# A nanobody against a molybdopterin synthase sulfur carrier subunit

The binder covers a surface of strand, loop and helix on the molybdopterin synthase sulfur carrier subunit from Chloroflexota. Effects on binding are predictions from computer-built complexes, so neither structures nor outcomes are measured.

Target: MHLPAFCTPFGIIGGHQPPSRRVVLNITLRLFAGYRERVGQSVLELTMPDGATVGSVAQMVFERYPGLIGTPNALVIAVNQEYQQHDYALSDGDEVALIPPVSGGRDD

Starting nanobody: QVQLVESGGGLVQAGGSLRLSCAASGSTLSANWMGWYRQAPGKQRDFLAVIFGGGSTEYADSVKGRFTISRDNAKNTAYLQMNSLKVEDTAVYYCAALYPFNPRGAYWGQGTQVTVSS

Residues are numbered sequentially along each chain, without an antibody numbering scheme. The nanobody's CDR loops meet the target's strand at E45–P49 and its helix at S56–R64, while the framework lies against target V23. Each step makes substitutions in the reference, the best nanobody so far.

1. Binder L98 rests against target T47 and M60, and G105 grazes T47. What follows from L98P with G105F? The pair is expected to reduce affinity greatly, and the model cannot place the binder reliably. Proline may distort CDR3, though its effect cannot be separated from the phenylalanine's.

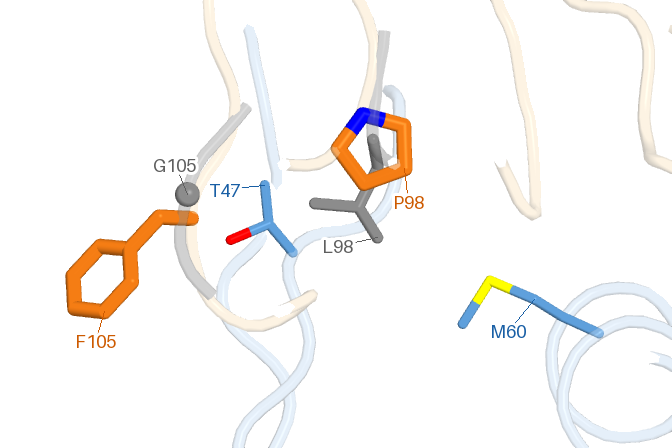
L98P and G105F near target T47 and M60, with old side chains gray, new ones orange and target residues blue. Here and below, any dashes link polar atoms that lie close in one sampled model; the description keeps to bonds found in a majority of the models.

2. Binder N32 touches target M60, and the backbone of G54 hydrogen-bonds to target E63. How do N32Q and G54K fare? They underperform in silico, leaving the binding position uncertain. Lysine might seem to suit a glutamate, but this turn may need glycine's flexibility.

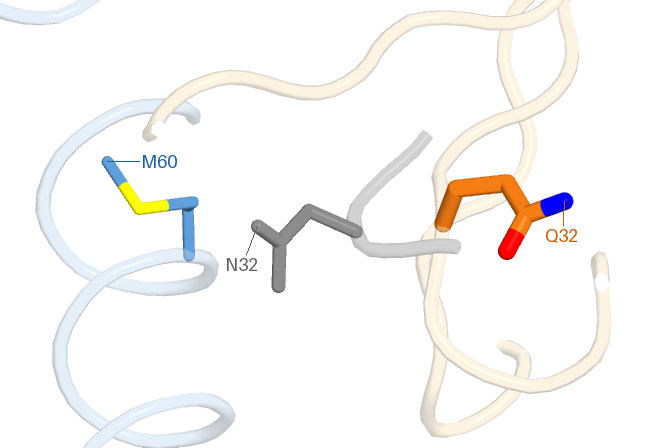
N32Q beside target M60.

3. Binder F52 covers target M48, P49 and S56, while E58 brushes target G51, T53 and S56. What do F52I and E58N do? The result is a predicted loss, with no dependable placement. A branched side chain may cover this patch less well than a flat ring.

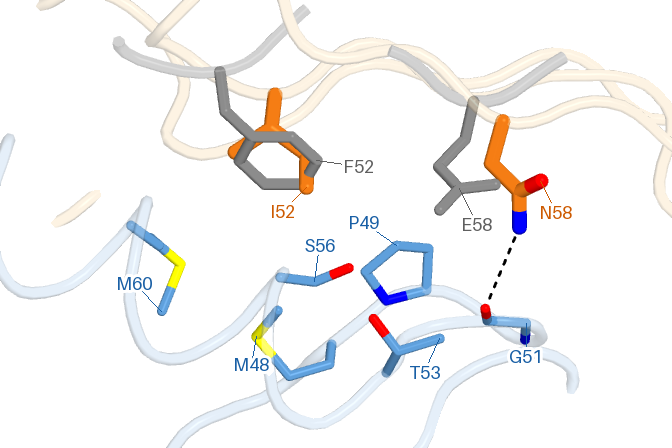
F52I and E58N among target M48, P49, G51, T53, S56 and M60.

4. Binder G105 and A106 both skim target T47. What happens with G105D and A106E? This is a much poorer predicted binder, and its orientation is unresolved. Two acids may be costly beside a strand that offers no positive partner at this spot.

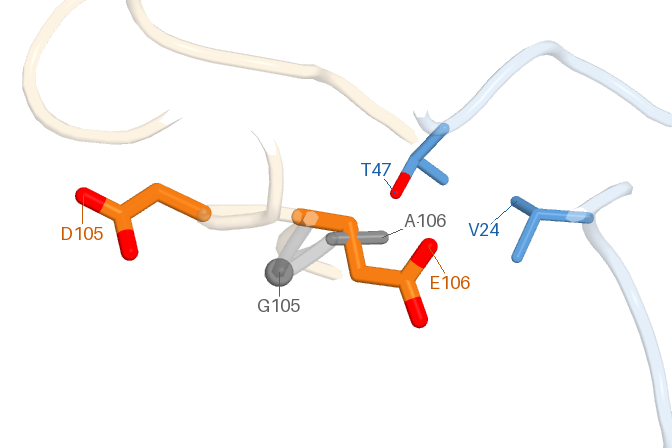
G105D and A106E near target V24 and T47.

5. Binder N32 lies against target M60, and G53 just reaches target E63. What comes of N32D with G53R? The pair is expected to enhance affinity and becomes the reference. D32 keeps the M60 contact and forms a salt bridge with target R64, while R53 only grazes E63 and R64. Binder E58 also gains a hydrogen bond to target S56. The salt bridge is the likeliest explanation, although neither substitution is tested alone.

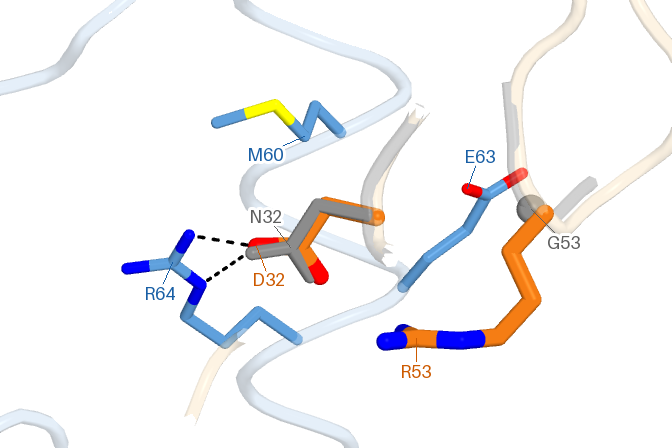
N32D and G53R beside target M60, E63 and R64.

6. Binder P100 lightly touches target R64, and R104 hydrogen-bonds through backbone with target T47. How does the design respond to P100A and R104Y? It underperforms in silico. The binder shifts, and neither new residue holds a steady contact. Losing proline's stiffness or the bond to T47 could loosen CDR3.

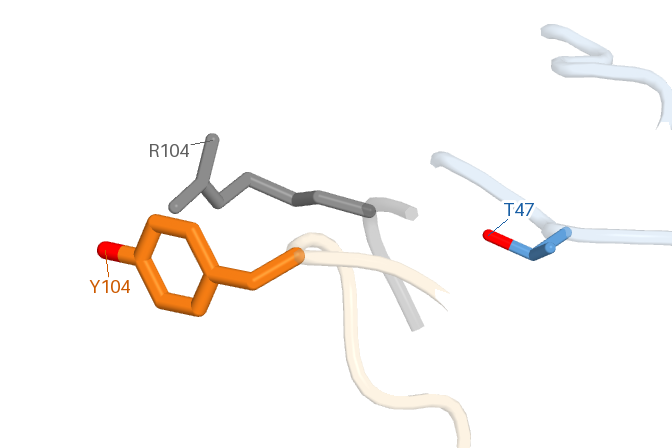
R104Y near target T47.

7. Binder L98 now leans on target T47, which G105 also skims. What is the effect of L98M with G105Y? It is a predicted gain, and both substitutions carry forward. M98 reaches target M60 and Y105 makes a backbone hydrogen bond with T47, while binder Q44 loses contact with target R21. Flexible methionine may fit well between strand and helix, but the added bond could matter as much.

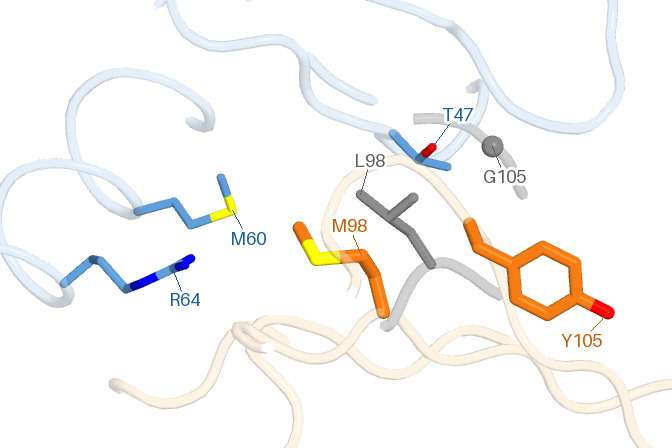
L98M and G105Y with target T47, M60 and R64.

8. Binder D32 touches target M60 and pairs with R64, while P103 hydrogen-bonds with target T47. Where do D32S and P103G lead? They bring a large predicted loss. The binder moves, S32 retains M60 without the salt bridge, and G103 keeps only the backbone-to-backbone bond. Binder M98 gains contact with T47, but this apparently cannot offset the missing charge pair and a floppier loop.

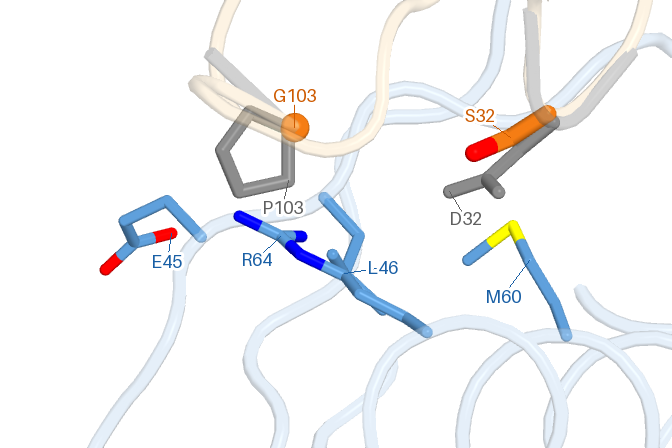
D32S and P103G near target E45, L46, M60 and R64.

9. Binder F52 spans target M48, P49, S56 and M60, and R53 brushes target E63 and R64. What about F52I with R53P? The variant underperforms badly in silico. I52 leaves M48 and P49 for S56, Q59 and M60, and P53 only skims E63. The hydrogen bonds from binder G54 to E63 and binder Y105 to T47 disappear. Isoleucine seems unable to bridge strand and helix, and proline may bend the CDR2 turn.

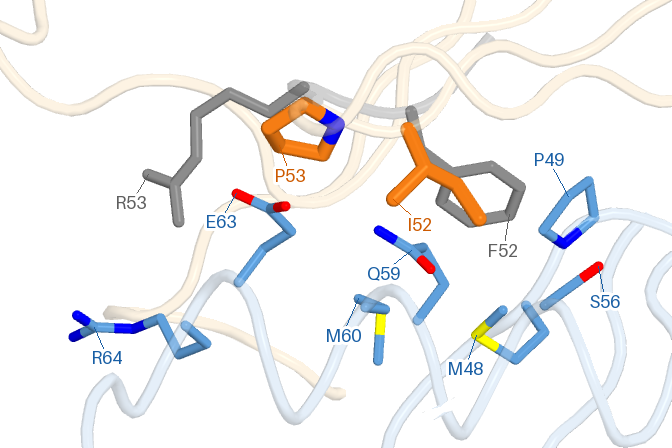
F52I and R53P among target M48, P49, S56, Q59, M60, E63 and R64.

10. Binder W33 lies over target V24 and T47–P49, hydrogen-bonding to the T47 backbone, and M98 meets target M60. How do W33L and M98S compare? They are expected to reduce affinity sharply, and no trustworthy complex emerges. Both side chains shrink and leucine cannot donate the hydrogen bond, which probably hollows out the interface.

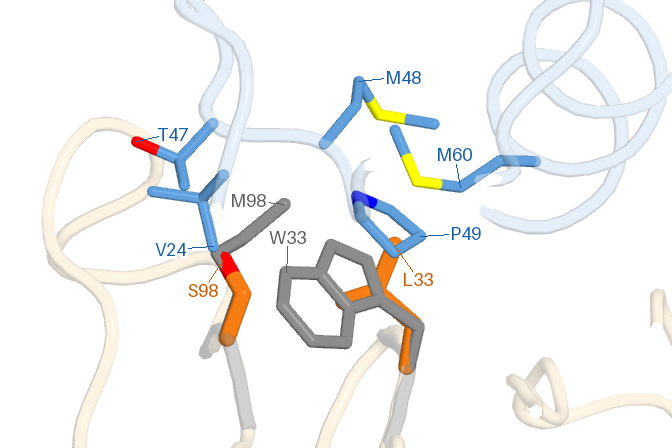
W33L and M98S near target V24, T47, M48, P49 and M60.

11. Binder D32 contacts target M60 and R64, next to W33 on the target's strand. What results from D32Q and W33N? A far poorer predicted binder results, with no settled position. Glutamine lacks the charge for a salt bridge and asparagine lacks tryptophan's broad face, so either could be responsible.

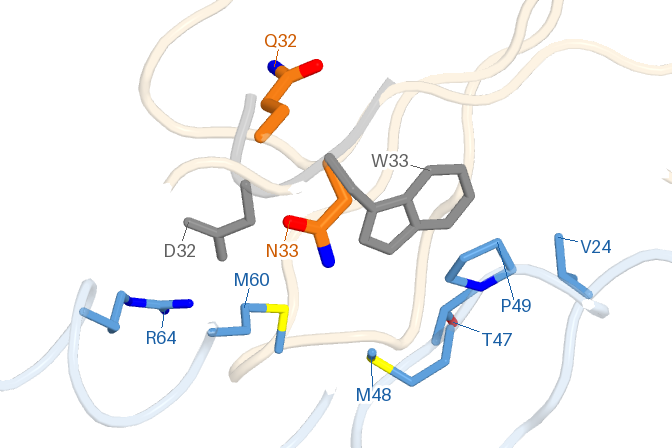
D32Q and W33N near target V24, T47–P49, M60 and R64.

12. Binder E58 hydrogen-bonds to target T53 in the reference, and P103 to target T47. What do E58S and P103D bring? The outcome is a predicted loss. S58 merely grazes target G51, whereas D103 keeps the backbone-to-backbone bond, touches L46 and forms a salt bridge with R64. Binder M98 also gains T47. Losing the E58 bond or proline's rigidity may outweigh these additions.

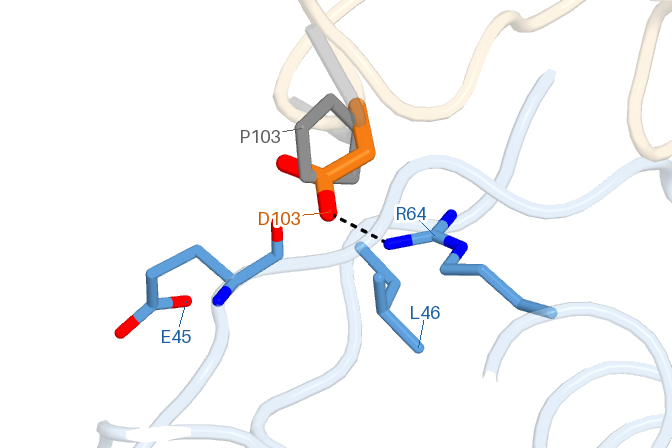
P103D beside target E45, L46 and R64.

13. Binder W33 and F52 share target M48 and P49, with W33 also holding T47 and F52 reaching the helix. How does W33V with F52L turn out? Predicted affinity falls steeply, and the model finds no convincing arrangement. Both replacements are hydrophobic, which suggests that this surface needs ring size and shape as well.

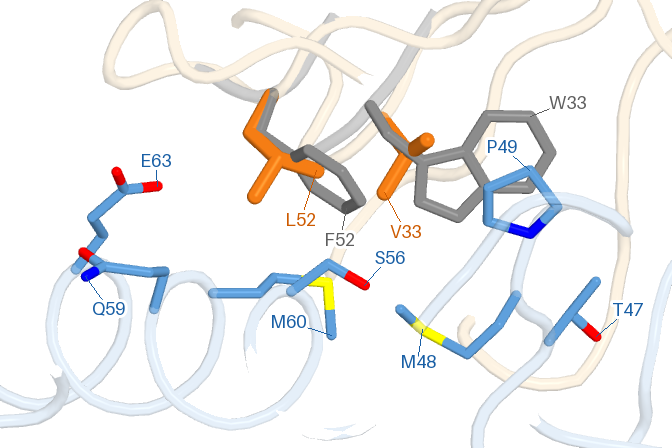
W33V and F52L near target T47–P49, S56, Q59, M60 and E63.

14. Binder F52 covers target M48, P49, S56 and M60, Y99 has no lasting contact, and Y105 bonds through backbone with target T47. What follows from F52Y, Y99D and Y105F? The trio outperforms in silico and becomes the reference. The binder shifts, with Y52 keeping M48, S56 and M60, D99 making no steady contact and F105 only skimming T47. Binder D32 lies more closely against R64, and M98 adds L46 and T47. Binder P100 loses its packing against R64, and R104 its bond to T47. Better seating may explain the gain, but the contacts single out no one substitution.

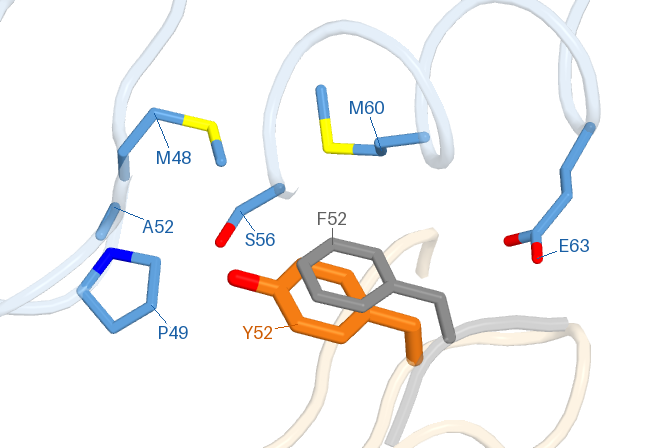
F52Y among target M48, P49, A52, S56, M60 and E63.

15. Binder D32 meets target M60 and R64, and Y52 covers target M48, S56 and M60. What happens with D32A and Y52N? The predicted loss is large, and the binder's placement becomes unreliable. Removing both the acid and the ring probably weakens its hold on the helix.

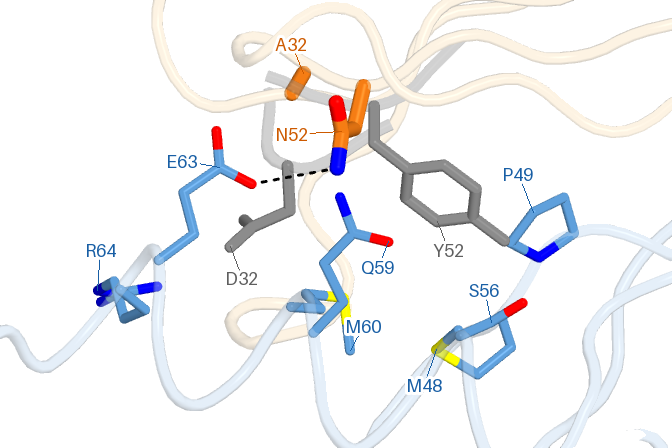
D32A and Y52N near target M48, P49, S56, Q59, M60, E63 and R64.

16. Binder W33 holds target T47–P49, while P103 touches target L46 and R64 and pairs with the T47 backbone. How do W33Y and P103W fare? They are expected to reduce affinity. Y33 preserves tryptophan's contacts, and W103 keeps proline's while adding target L44, M60 and V61. However, the binder shifts, loosening D32 against R64 and parting M98 from L46. The bulky ring may displace its neighbors, though the smaller ring at 33 could also contribute.

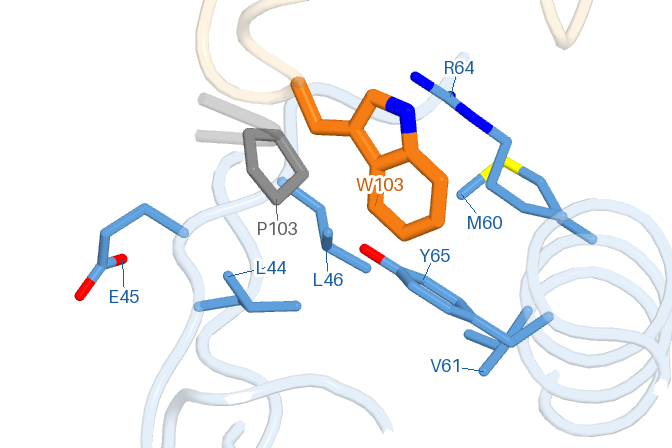
P103W among target L44–L46, M60, V61, R64 and Y65.

The best design is that of step 14, a far better predicted binder than the start, with a confidently modelled interface. It carries N32D, F52Y, G53R, L98M, Y99D and G105F.

Final nanobody: QVQLVESGGGLVQAGGSLRLSCAASGSTLSADWMGWYRQAPGKQRDFLAVIYRGGSTEYADSVKGRFTISRDNAKNTAYLQMNSLKVEDTAVYYCAAMDPFNPRFAYWGQGTQVTVSS

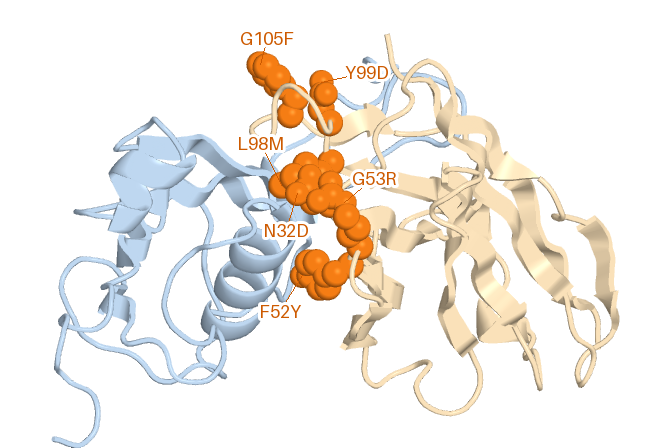
The final complex, with the target pale blue, the binder pale orange and side chains that differ from the start as orange spheres.

The predictions favor a binder that grips the target's strand and helix together, although every step combines substitutions, so individual preferences are inferred. On the strand, they favor tryptophan at binder position 33 over T47–P49, and proline at 103 pairing with the T47 backbone. Between strand and helix, they favor phenylalanine or tyrosine at 52 and methionine at 98. On the helix, they favor aspartate at 32 facing R64, glycine at 54 bonding to E63, and glutamate at 58 bonding to S56. Binder Y37, R45 and W108 cover target V23 in both the starting and final designs, but are never varied.

The predictions argue against non-aromatic residues at 33 or 52, removing the charge from 32, proline at 53 or 98, and paired acids at 105 and 106. Extra contacts alone are a poor guide, since variants with an added salt bridge or a larger ring at 103 still underperform in silico.